# Design review: a nanobody against a DUF6841 protein

The target was a DUF6841 domain-containing protein from Halobacteria.

Target sequence: MDTERAVRKFVHDYGETFSDGDPEAVAANFHEPALLVAESVRTLETRDAVEDIFAAILDSLAERGYAYSEAEAVDVEVVADDRARGRVRWVRYTADDEVLERLVTTHVFRRTGDGWKMVVLLPHD

Starting nanobody, numbered sequentially along the chain: EVQLVESGGGVVQPGGSLRLSCAASGFLSPVDDVYWYRQAAGIERELIAAIRFMRGIKYVDSVKGRFTISRDNSENTMYLQMNSLRAEDTGLYYCATGKYGGSADDPDYWGQGTLVTVSS

The two are predicted to dock like this:
């Protein structure tokens, strides 16, 4: 599988994992360390730190009727065999297929011995 | 249960600066949204600044470029830096918080407010 196809698959698999609502499984998709670049810059040194963030996010989404996500658009740029960047347009849905919210993220991906991982998570406004 | 306590209000001359603090007691998730509101005499309380975790920072036009909202998760505190203050900034300033993804119109917790008076 070429690198671009592998990264696109990783993005879609991540979306399915997120939809399952298990924060530990979500955190396994992140590099150690990882960087969250948002209203502040935050180094997430361990997967436990990532897990804690996504546990809170998933709990809140569940209260709002969240059921699943889809990657509506995925733009991937391969930089090397083991590094890529991507921009993903996500849509979050309720169980009745109503749009709950939309978000756009930029990522840096790195292939490790354990597979592809997100090194950078950069949410757009 | 979370209690929010604002501080840093006071009297300042036009063009001056103040830094408001909002200390949270109890559990406040790092992914919770944080807000500052203000209420001038005879006017409804208005949202002036928000940090929405992973969804950006927003300001009303009247404060853009002059006010900066921030938070320090290690001290469980959020701030409003107010520069180039004007007479129309006079009012009672409230901090508020809500769960990730909630409505800014319906925050879960409110402070009691700190008074800012801008007068020459």
């Amino acid at each position: 599988m070429d690198t671009e196809r592998a990264v696109r698959k990783f993005v879609h698999d991540y979306g399915e994992t997120f939809s399952d609502g298990d924060p530990e499984a979500v955190a396994a998709n992140f590099h150690e360390p990882a960087l969250l670049v948002a209203e502040s810059v935050r180094t997430l040194e361990t997967r436990d730190a990532v897990e804690d963030i996504f546990a809170a996010i998933l709990d809140s989404l569940a209260e709002r009727g969240y059921a699943y996500s889809e990657a509506e658009a995925v733009d991937v740029e391969v930089v090397a065999d083991d590094r890529a960047r991507g921009r993903v347009r996500w849509v979050r849905y309720t169980a009745d297929d109503e749009v709950l919210e939309r978000l756009v993220t930029t990522h840096v991906f790195r292939r490790t011995g354990d597979g592809w991982k997100m090194v950078v998570l950069l949410p757009h406004d | 249960e979370v209690q929010l306590v604002e501080s840093g209000g006071g009297v300042v001359q036009p063009g001056g600066s103040l830094r408001l603090s909002c200390a949270a007691s109890g559990f406040l998730s790092p992914v919770d949204d944080v807000y500052w509101y203000r209420q001038a005499a005879g006017i409804e309380r208005e949202l002036i600044a928000a940090i929405r975790f992973m969804r950006g920072i927003k300001y009303v036009d009247s404060v853009k470029g002059r006010f900066t909202i921030s938070r320090d998760n290690s001290e469980n505190t959020m701030y409003l830096q107010m520069n180039s203050l004007r007479a129309e900034d006079t009012g009672l300033y409230y901090c508020a918080t809500g769960k990730y993804g909630g409505s800014a119109d319906d925050p879960d917790y409110w402070g009691q407010g700190t008074l800012v008076t801008v007068s020459s």

All structures and the effects of all swaps were computed predictions, not measurements.

## 1. S29Y, R52I and Y100F

The starting binder served as the first reference. Its S29 and R52 grazed target A56 and E39, respectively, while Y100 lay against target I57, S60 and L61, hydrogen-bonding to R92 and, through its backbone, to S60. With S29Y, R52I and Y100F, predicted affinity fell sharply. The variant could not be placed reliably on the target, and no single swap could be blamed.

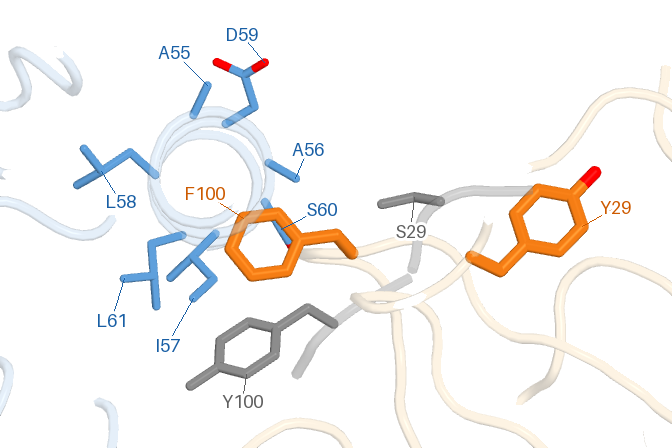
Y100F and S29Y overlaid on the reference's pose near target A56, I57, S60 and L61, with old side chains gray, new ones orange and target residues blue. Dashes in these pictures mark polar contacts in a single prediction; the discussion ignores those that don't recur across predictions.

## 2. Y100M

Y100M alone replaced the binder tyrosine that reached from the target helix bearing I57, S60 and L61 across to R92. The prediction placed this variant far below the reference, with no dependable pose. Methionine kept a hydrophobic side chain but lacked the ring and hydroxyl, either of which may have mattered in this sequence background.

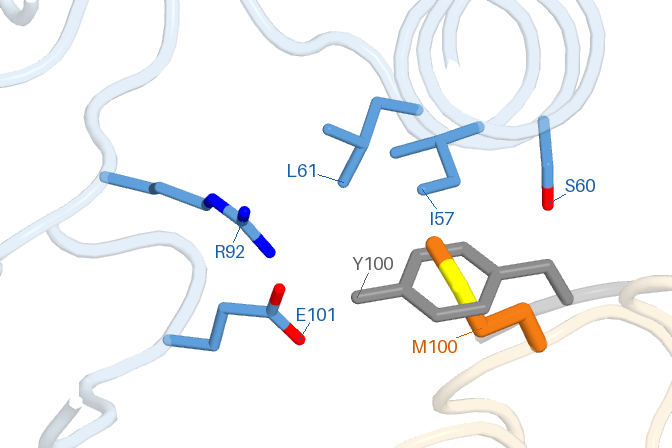
Y100M beside target I57, S60, L61, R92 and E101.

## 3. Y100F

Y100F kept the binder's ring against target I57, S60 and L61 and removed only the hydroxyl that bonded to R92. Once it was made, the binder was expected to grip far more loosely than the reference. No trustworthy complex emerged. The starting design apparently depended on that hydroxyl, and this swap could by itself have accounted for the first variant's drop.

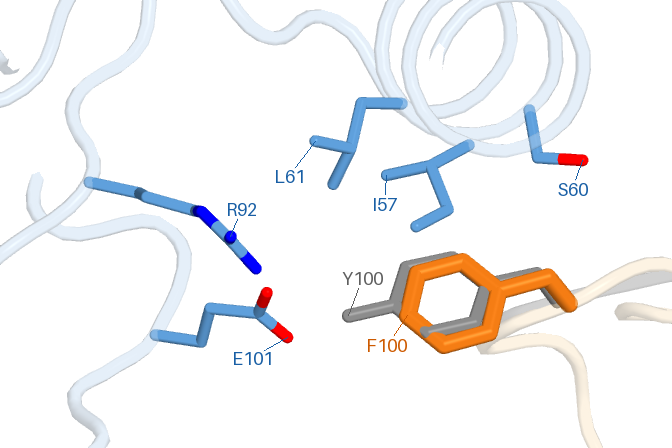
Y100F beside target I57, S60, L61, R92 and E101.

## 4. V31L, R52Y and K99R

Before these swaps, binder V31 rested on target I53 and A56, binder R52 brushed target E39, and binder K99 formed a salt bridge with target E63. I judged the combination a heavy loser for predicted binding. Its placement was too uncertain to read contacts from. V31L and K99R preserved chemical character, so added bulk was a possible cause, as was the charge lost through R52Y.

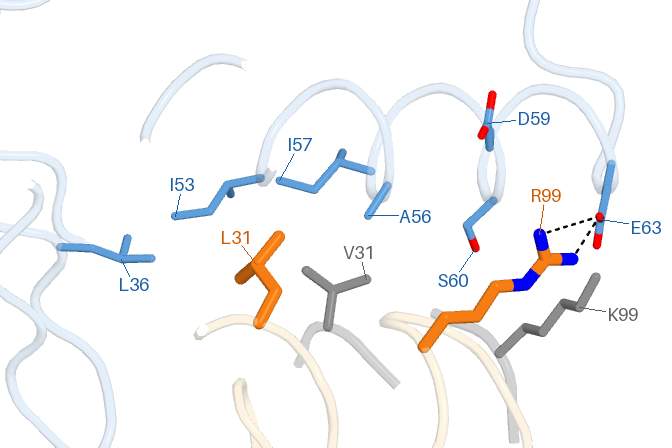
V31L and K99R with target I53, A56, S60 and E63.

## 5. F53Y and G101D

Binder F53 sat among target L36, I53 and I57, and the backbone of binder G101 hydrogen-bonded to target R64. With F53Y and G101D, computed affinity dropped steeply, leaving no credible pose. A hydroxyl may have been unwelcome in the hydrophobic patch, or a side chain at 101 may have distorted the CDR3 loop.

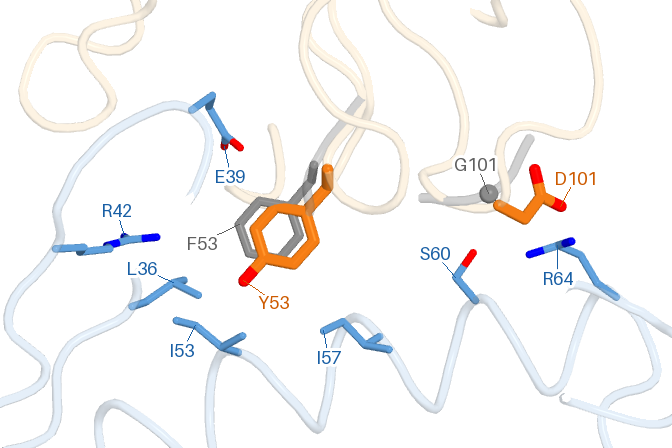
F53Y and G101D overlaid on the reference's pose near target L36, I53, I57 and R64.

## 6. P30S

P30S replaced a proline in the binder's CDR1 that only skimmed target R42. The prediction put it level with the reference, and it was not kept. Binder S30 made backbone and side-chain hydrogen bonds to R42, which binder F53 now also touched, while binder Y100 lost its bond to target R92. The gains and the loss may have cancelled, or the new bonds merely replaced bonds to water.

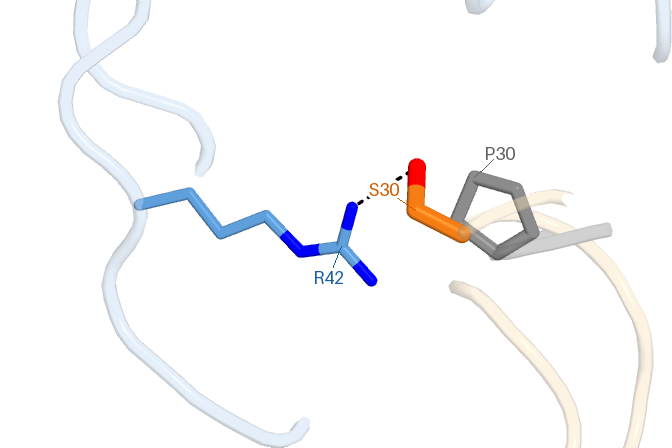
P30S beside target R42.

## 7. F53Y, I57T and G101Y

The binder's own I57 leaned on target E39, its F53 on target L36, I53 and I57, and its G101 backbone bonded to target R64. After all three swaps, the modelled grip was much looser than the reference's, and the binding position was unresolved. Both variants that combined F53Y with a replacement of G101 had now fared badly, but neither separated the two effects.

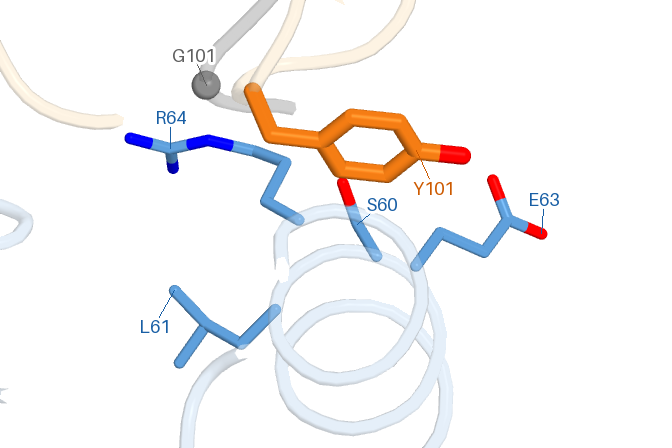
G101Y overlaid on the reference's pose near target S60, L61, E63 and R64.

## 8. L28I, S29N and R55G

Binder L28 had no lasting target contact, S29 lightly touched target A56, and binder R55 just reached target E101 and D125. I rated these swaps neutral for predicted binding, and the reference stood.

Binder N29 settled against target A56 and hydrogen-bonded to the backbone of target D52, while I28 stayed clear and G55 grazed D125. Packing shifted elsewhere: target I53, for example, gained binder P30 but lost binder F53. Contacts seemed to have been traded without net benefit.

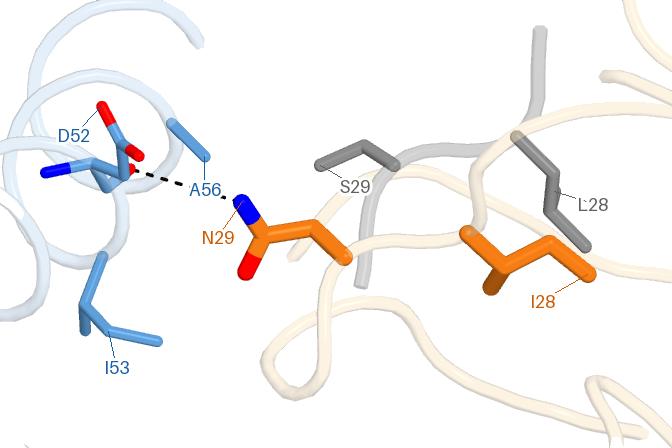
S29N and L28I with target D52, I53 and A56.

## 9. P30I and M54V

Binder P30 scarcely met target R42, whereas binder M54 lay across target L36, L121 and P123. With P30I and M54V, predicted affinity rose, and this variant became the reference.

Binder I30 packed against target R42 and I53, and binder V54 against target L103, P123 and H124. Binder F53 left target I53 and gained A38 and P123. The branched hydrophobic side chains plausibly fitted this face more snugly, though neither swap was tested alone.

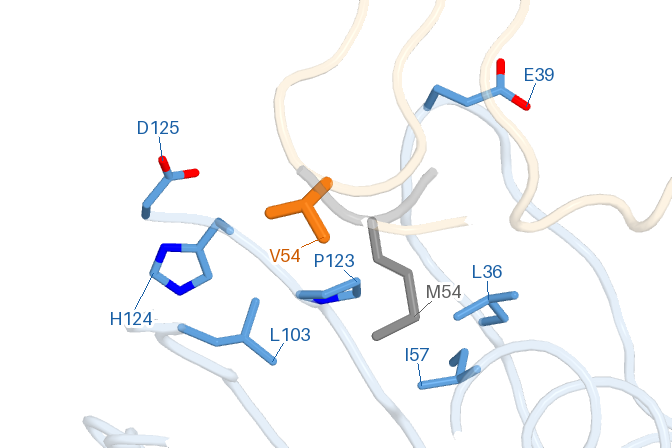
M54V among target L36, L103, P123 and H124.

## 10. I30T and I51N

These swaps made two binder isoleucines polar: I30, which touched target R42 and I53, and I51, which rested on target E39. The computation ranked the variant below the reference.

Binder T30 hydrogen-bonded to R42 but gave up the packing on I53, N51 hardly reached E39, and binder F53 lost target P123. The new hydrogen bonds apparently did not repay the nonpolar contact lost across these sites.

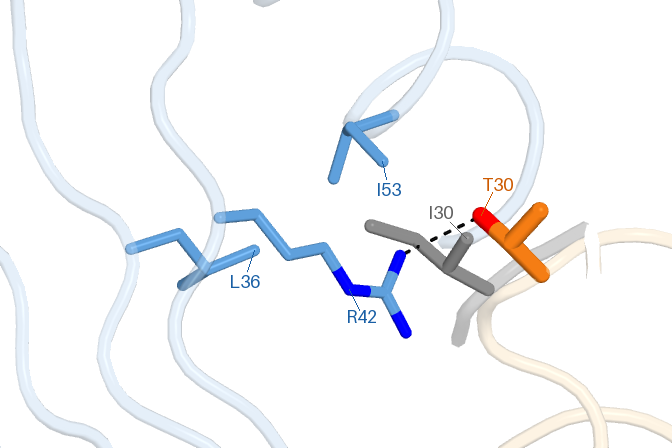
I30T beside target L36, R42 and I53.

## 11. I30D and F53V

In the reference, binder I30 met target R42 and I53, and binder F53 covered target L36, A38 and P123. Once I30D and F53V were made, the binder was predicted to hold on far more weakly, and no reliable arrangement was found. Aspartate could in principle have paired with R42, but stripping hydrophobic surface from both positions probably outweighed any such attraction.

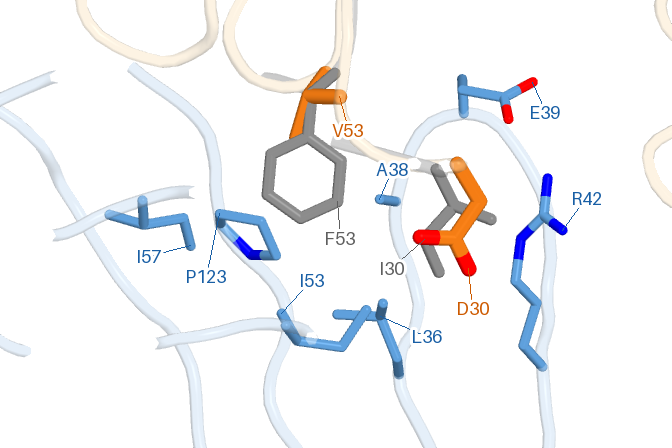
F53V and I30D overlaid on the reference's pose near target L36, A38, R42, I53 and P123.

## 12. L28I, S29N and R52A

Binder L28 made no steady contact, while S29 and R52 were at the margins of target A56 and E39. I counted these swaps a winner for predicted binding, and all three entered the reference.

Binder N29 again packed against target A56 and bonded to the D52 backbone. Binder I28 and A52 had no stable partners, and V54 exchanged target P123 for D125. L28I and S29N had been neutral alongside R55G, so the difference could have come from R52A, from retaining R55, or from the I30 and V54 background.

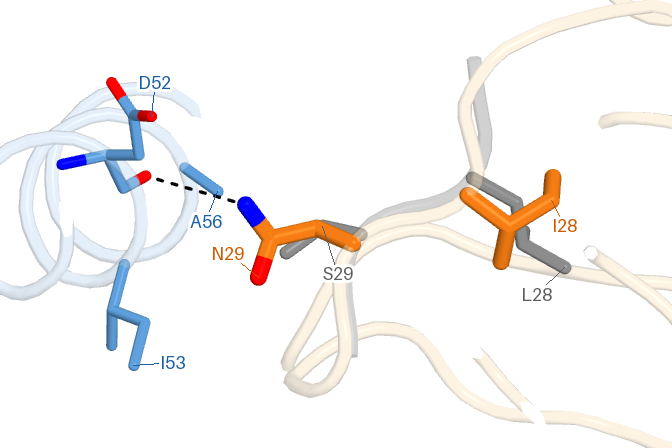
S29N and L28I near target D52, I53 and A56.

## 13. N29E, I30L and Y100P

Binder N29 engaged target D52 and A56, and I30 now touched target L36, R42 and I53. Binder Y100 lay along the target helix and hydrogen-bonded to S60, R92 and E101. With all three replaced, expected affinity fell a long way, and the pose was indeterminate. Proline, which restricts the backbone and lacks an amide hydrogen, was one suspect, and a glutamate near acidic target D52 was another.

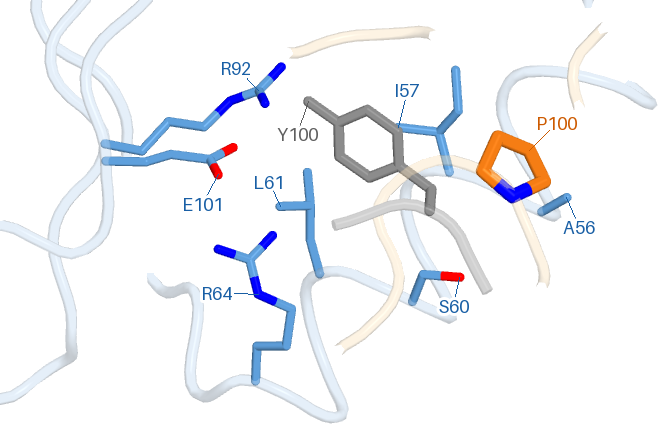
Y100P with target I57, S60, L61, R92 and E101.

## 14. I51T

I51T changed only the binder isoleucine resting on target E39. The prediction put the variant below the reference. T51 kept just a glancing contact with E39, and no other contact changed. The larger, nonpolar isoleucine probably covered the glutamate's carbon chain better, which suggested that I51N had contributed to the decline in variant 10.

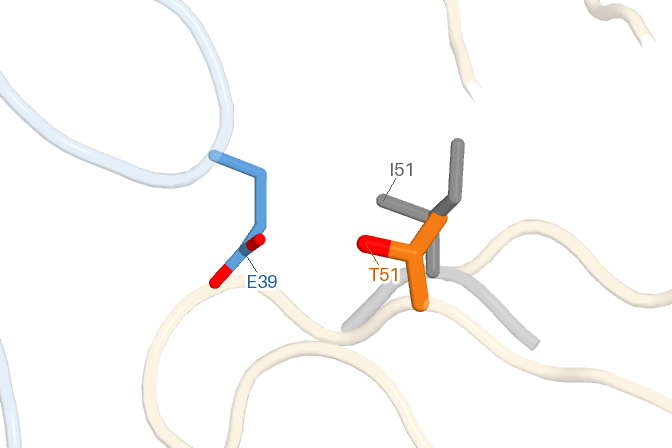
I51T beside target E39.

## 15. I30Y and I51K

Binder I30 was nestled against target L36, R42 and I53, and binder I51 against target E39. After I30Y and I51K, the computed grip was far weaker than the reference's, with no convincing complex. Tyrosine may have been too large for its site, and any attraction between the lysine and E39 was not enough to rescue the pair.

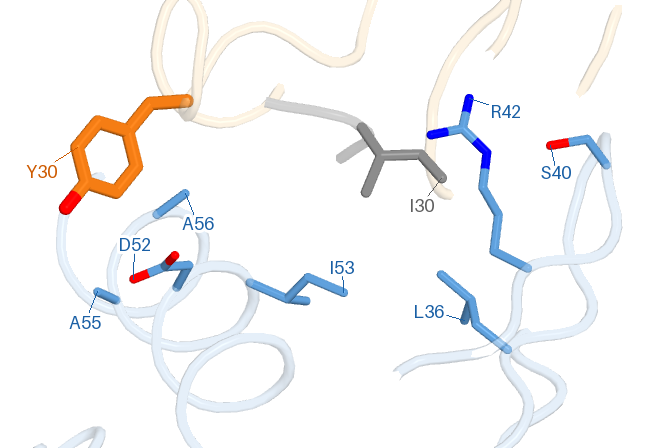
I30Y overlaid on the reference's pose near target L36, R42, D52 and I53.

## 16. Y100M

Y100M was made again, now on a reference whose Y100 packed against target I57, S60 and L61 and hydrogen-bonded to S60, R92 and E101. I called it a winner for predicted binding, and it became the reference.

Binder M100 kept the packing on I57 and L61, lost the bonds to R92 and E101, and made backbone hydrogen bonds to target S60 and R64. In CDR1, D32 gained a bond to target S60, N29 bonded to the backbone of target A56, and V31 gained packing on A56. Binder I30, F53 and V54 each lost some contact.

The same swap had been very damaging in variant 2. The intervening CDR1 and CDR2 changes may have anchored the binder well enough for it to settle against the helix without the tyrosine.

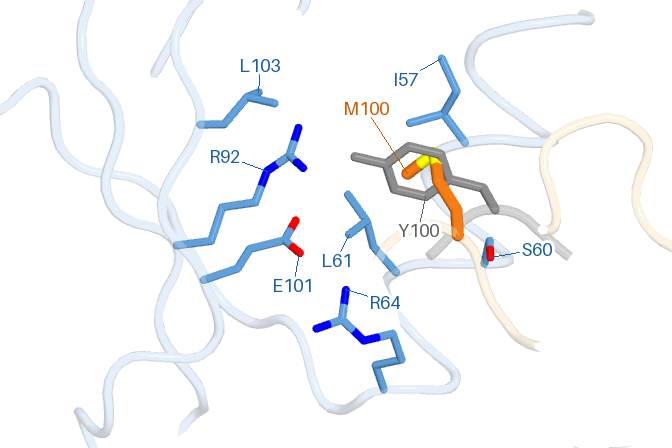
Y100M among target I57, S60, L61, R64, R92 and E101.

## 17. I51Y and M100E

Binder I51 contacted target E39, and binder M100 lay on target I57 and L61 with its backbone bonded to S60 and R64. With I51Y and M100E, predicted affinity decreased greatly, and no pose could be trusted. A charge against the hydrophobic side of the helix was a likely cost, although a bulky ring at 51 could also have interfered.

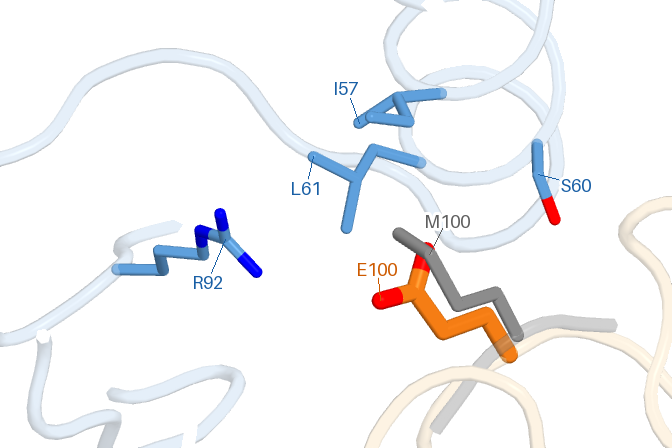
M100E overlaid on the reference's pose near target I57, S60, L61 and R92.

## 18. N29Y and V31L

Binder N29 touched target A56 and bonded to its backbone, while binder V31 fitted against target I53, A56 and I57. The prediction placed N29Y with V31L far below the reference and gave no firm placement. Both swaps added bulk where CDR1 ran along the helix, so crowding was plausible. Y29 and L31 had each appeared in another poor variant, but never alone.

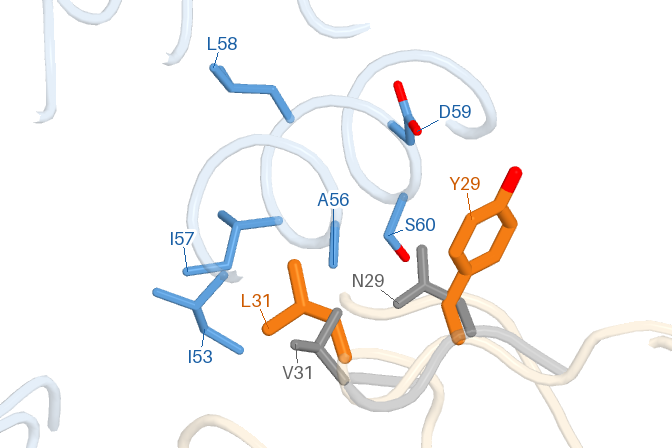
N29Y and V31L overlaid on the reference's pose near target I53, A56, I57 and S60.

## The final design and what the predictions favored

The best design was variant 16, carrying L28I, S29N, P30I, R52A, M54V and Y100M. Its predicted binding was far better than the starting nanobody's, and its interface was modelled with confidence.

Final sequence: EVQLVESGGGVVQPGGSLRLSCAASGFINIVDDVYWYRQAAGIERELIAAIAFVRGIKYVDSVKGRFTISRDNSENTMYLQMNSLRAEDTGLYYCATGKMGGSADDPDYWGQGTLVTVSS

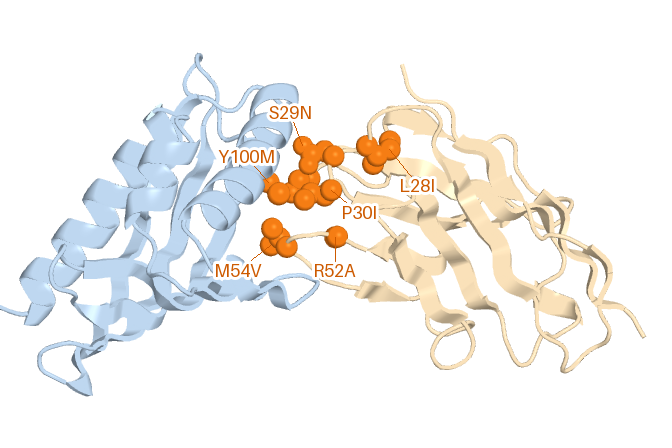
The whole final complex, with the target pale blue, the binder pale orange and side chains that differ from the start as orange spheres.

Along the target helix from I53 to R64, the predictions favored compact hydrophobic side chains flanked by hydrogen bonds. In the binder's CDR1, that meant I30 and V31 for packing, with small polar N29 and D32 bonding to target A56 and S60. In CDR3, K99 lay against target E63 and R64, and position 100 covered target I57 and L61. Tyrosine was preferred there in the starting design, and methionine only after the other loops had changed.

On the target's strands and loops, the predictions favored a largely nonpolar CDR2: isoleucine at 51 against target E39, phenylalanine at 53 over target L36, A38 and I57 with a backbone bond to E39, and valine at 54 against target L103, P123 and H124. Binder R55 added a salt bridge to target D125.

The clearest things to avoid were a small polar residue at binder position 51 and removal of the Y100 hydroxyl in the starting background. Larger residues at 29 to 31, acidic ones at 29, 30 or 100, proline at 100, and replacements of F53 or G101 were disfavored only in combinations, so their individual costs remained uncertain. Extra hydrogen bonds to target R42 came with no net predicted gain, and the favored designs kept hydrophobic packing at binder position 30.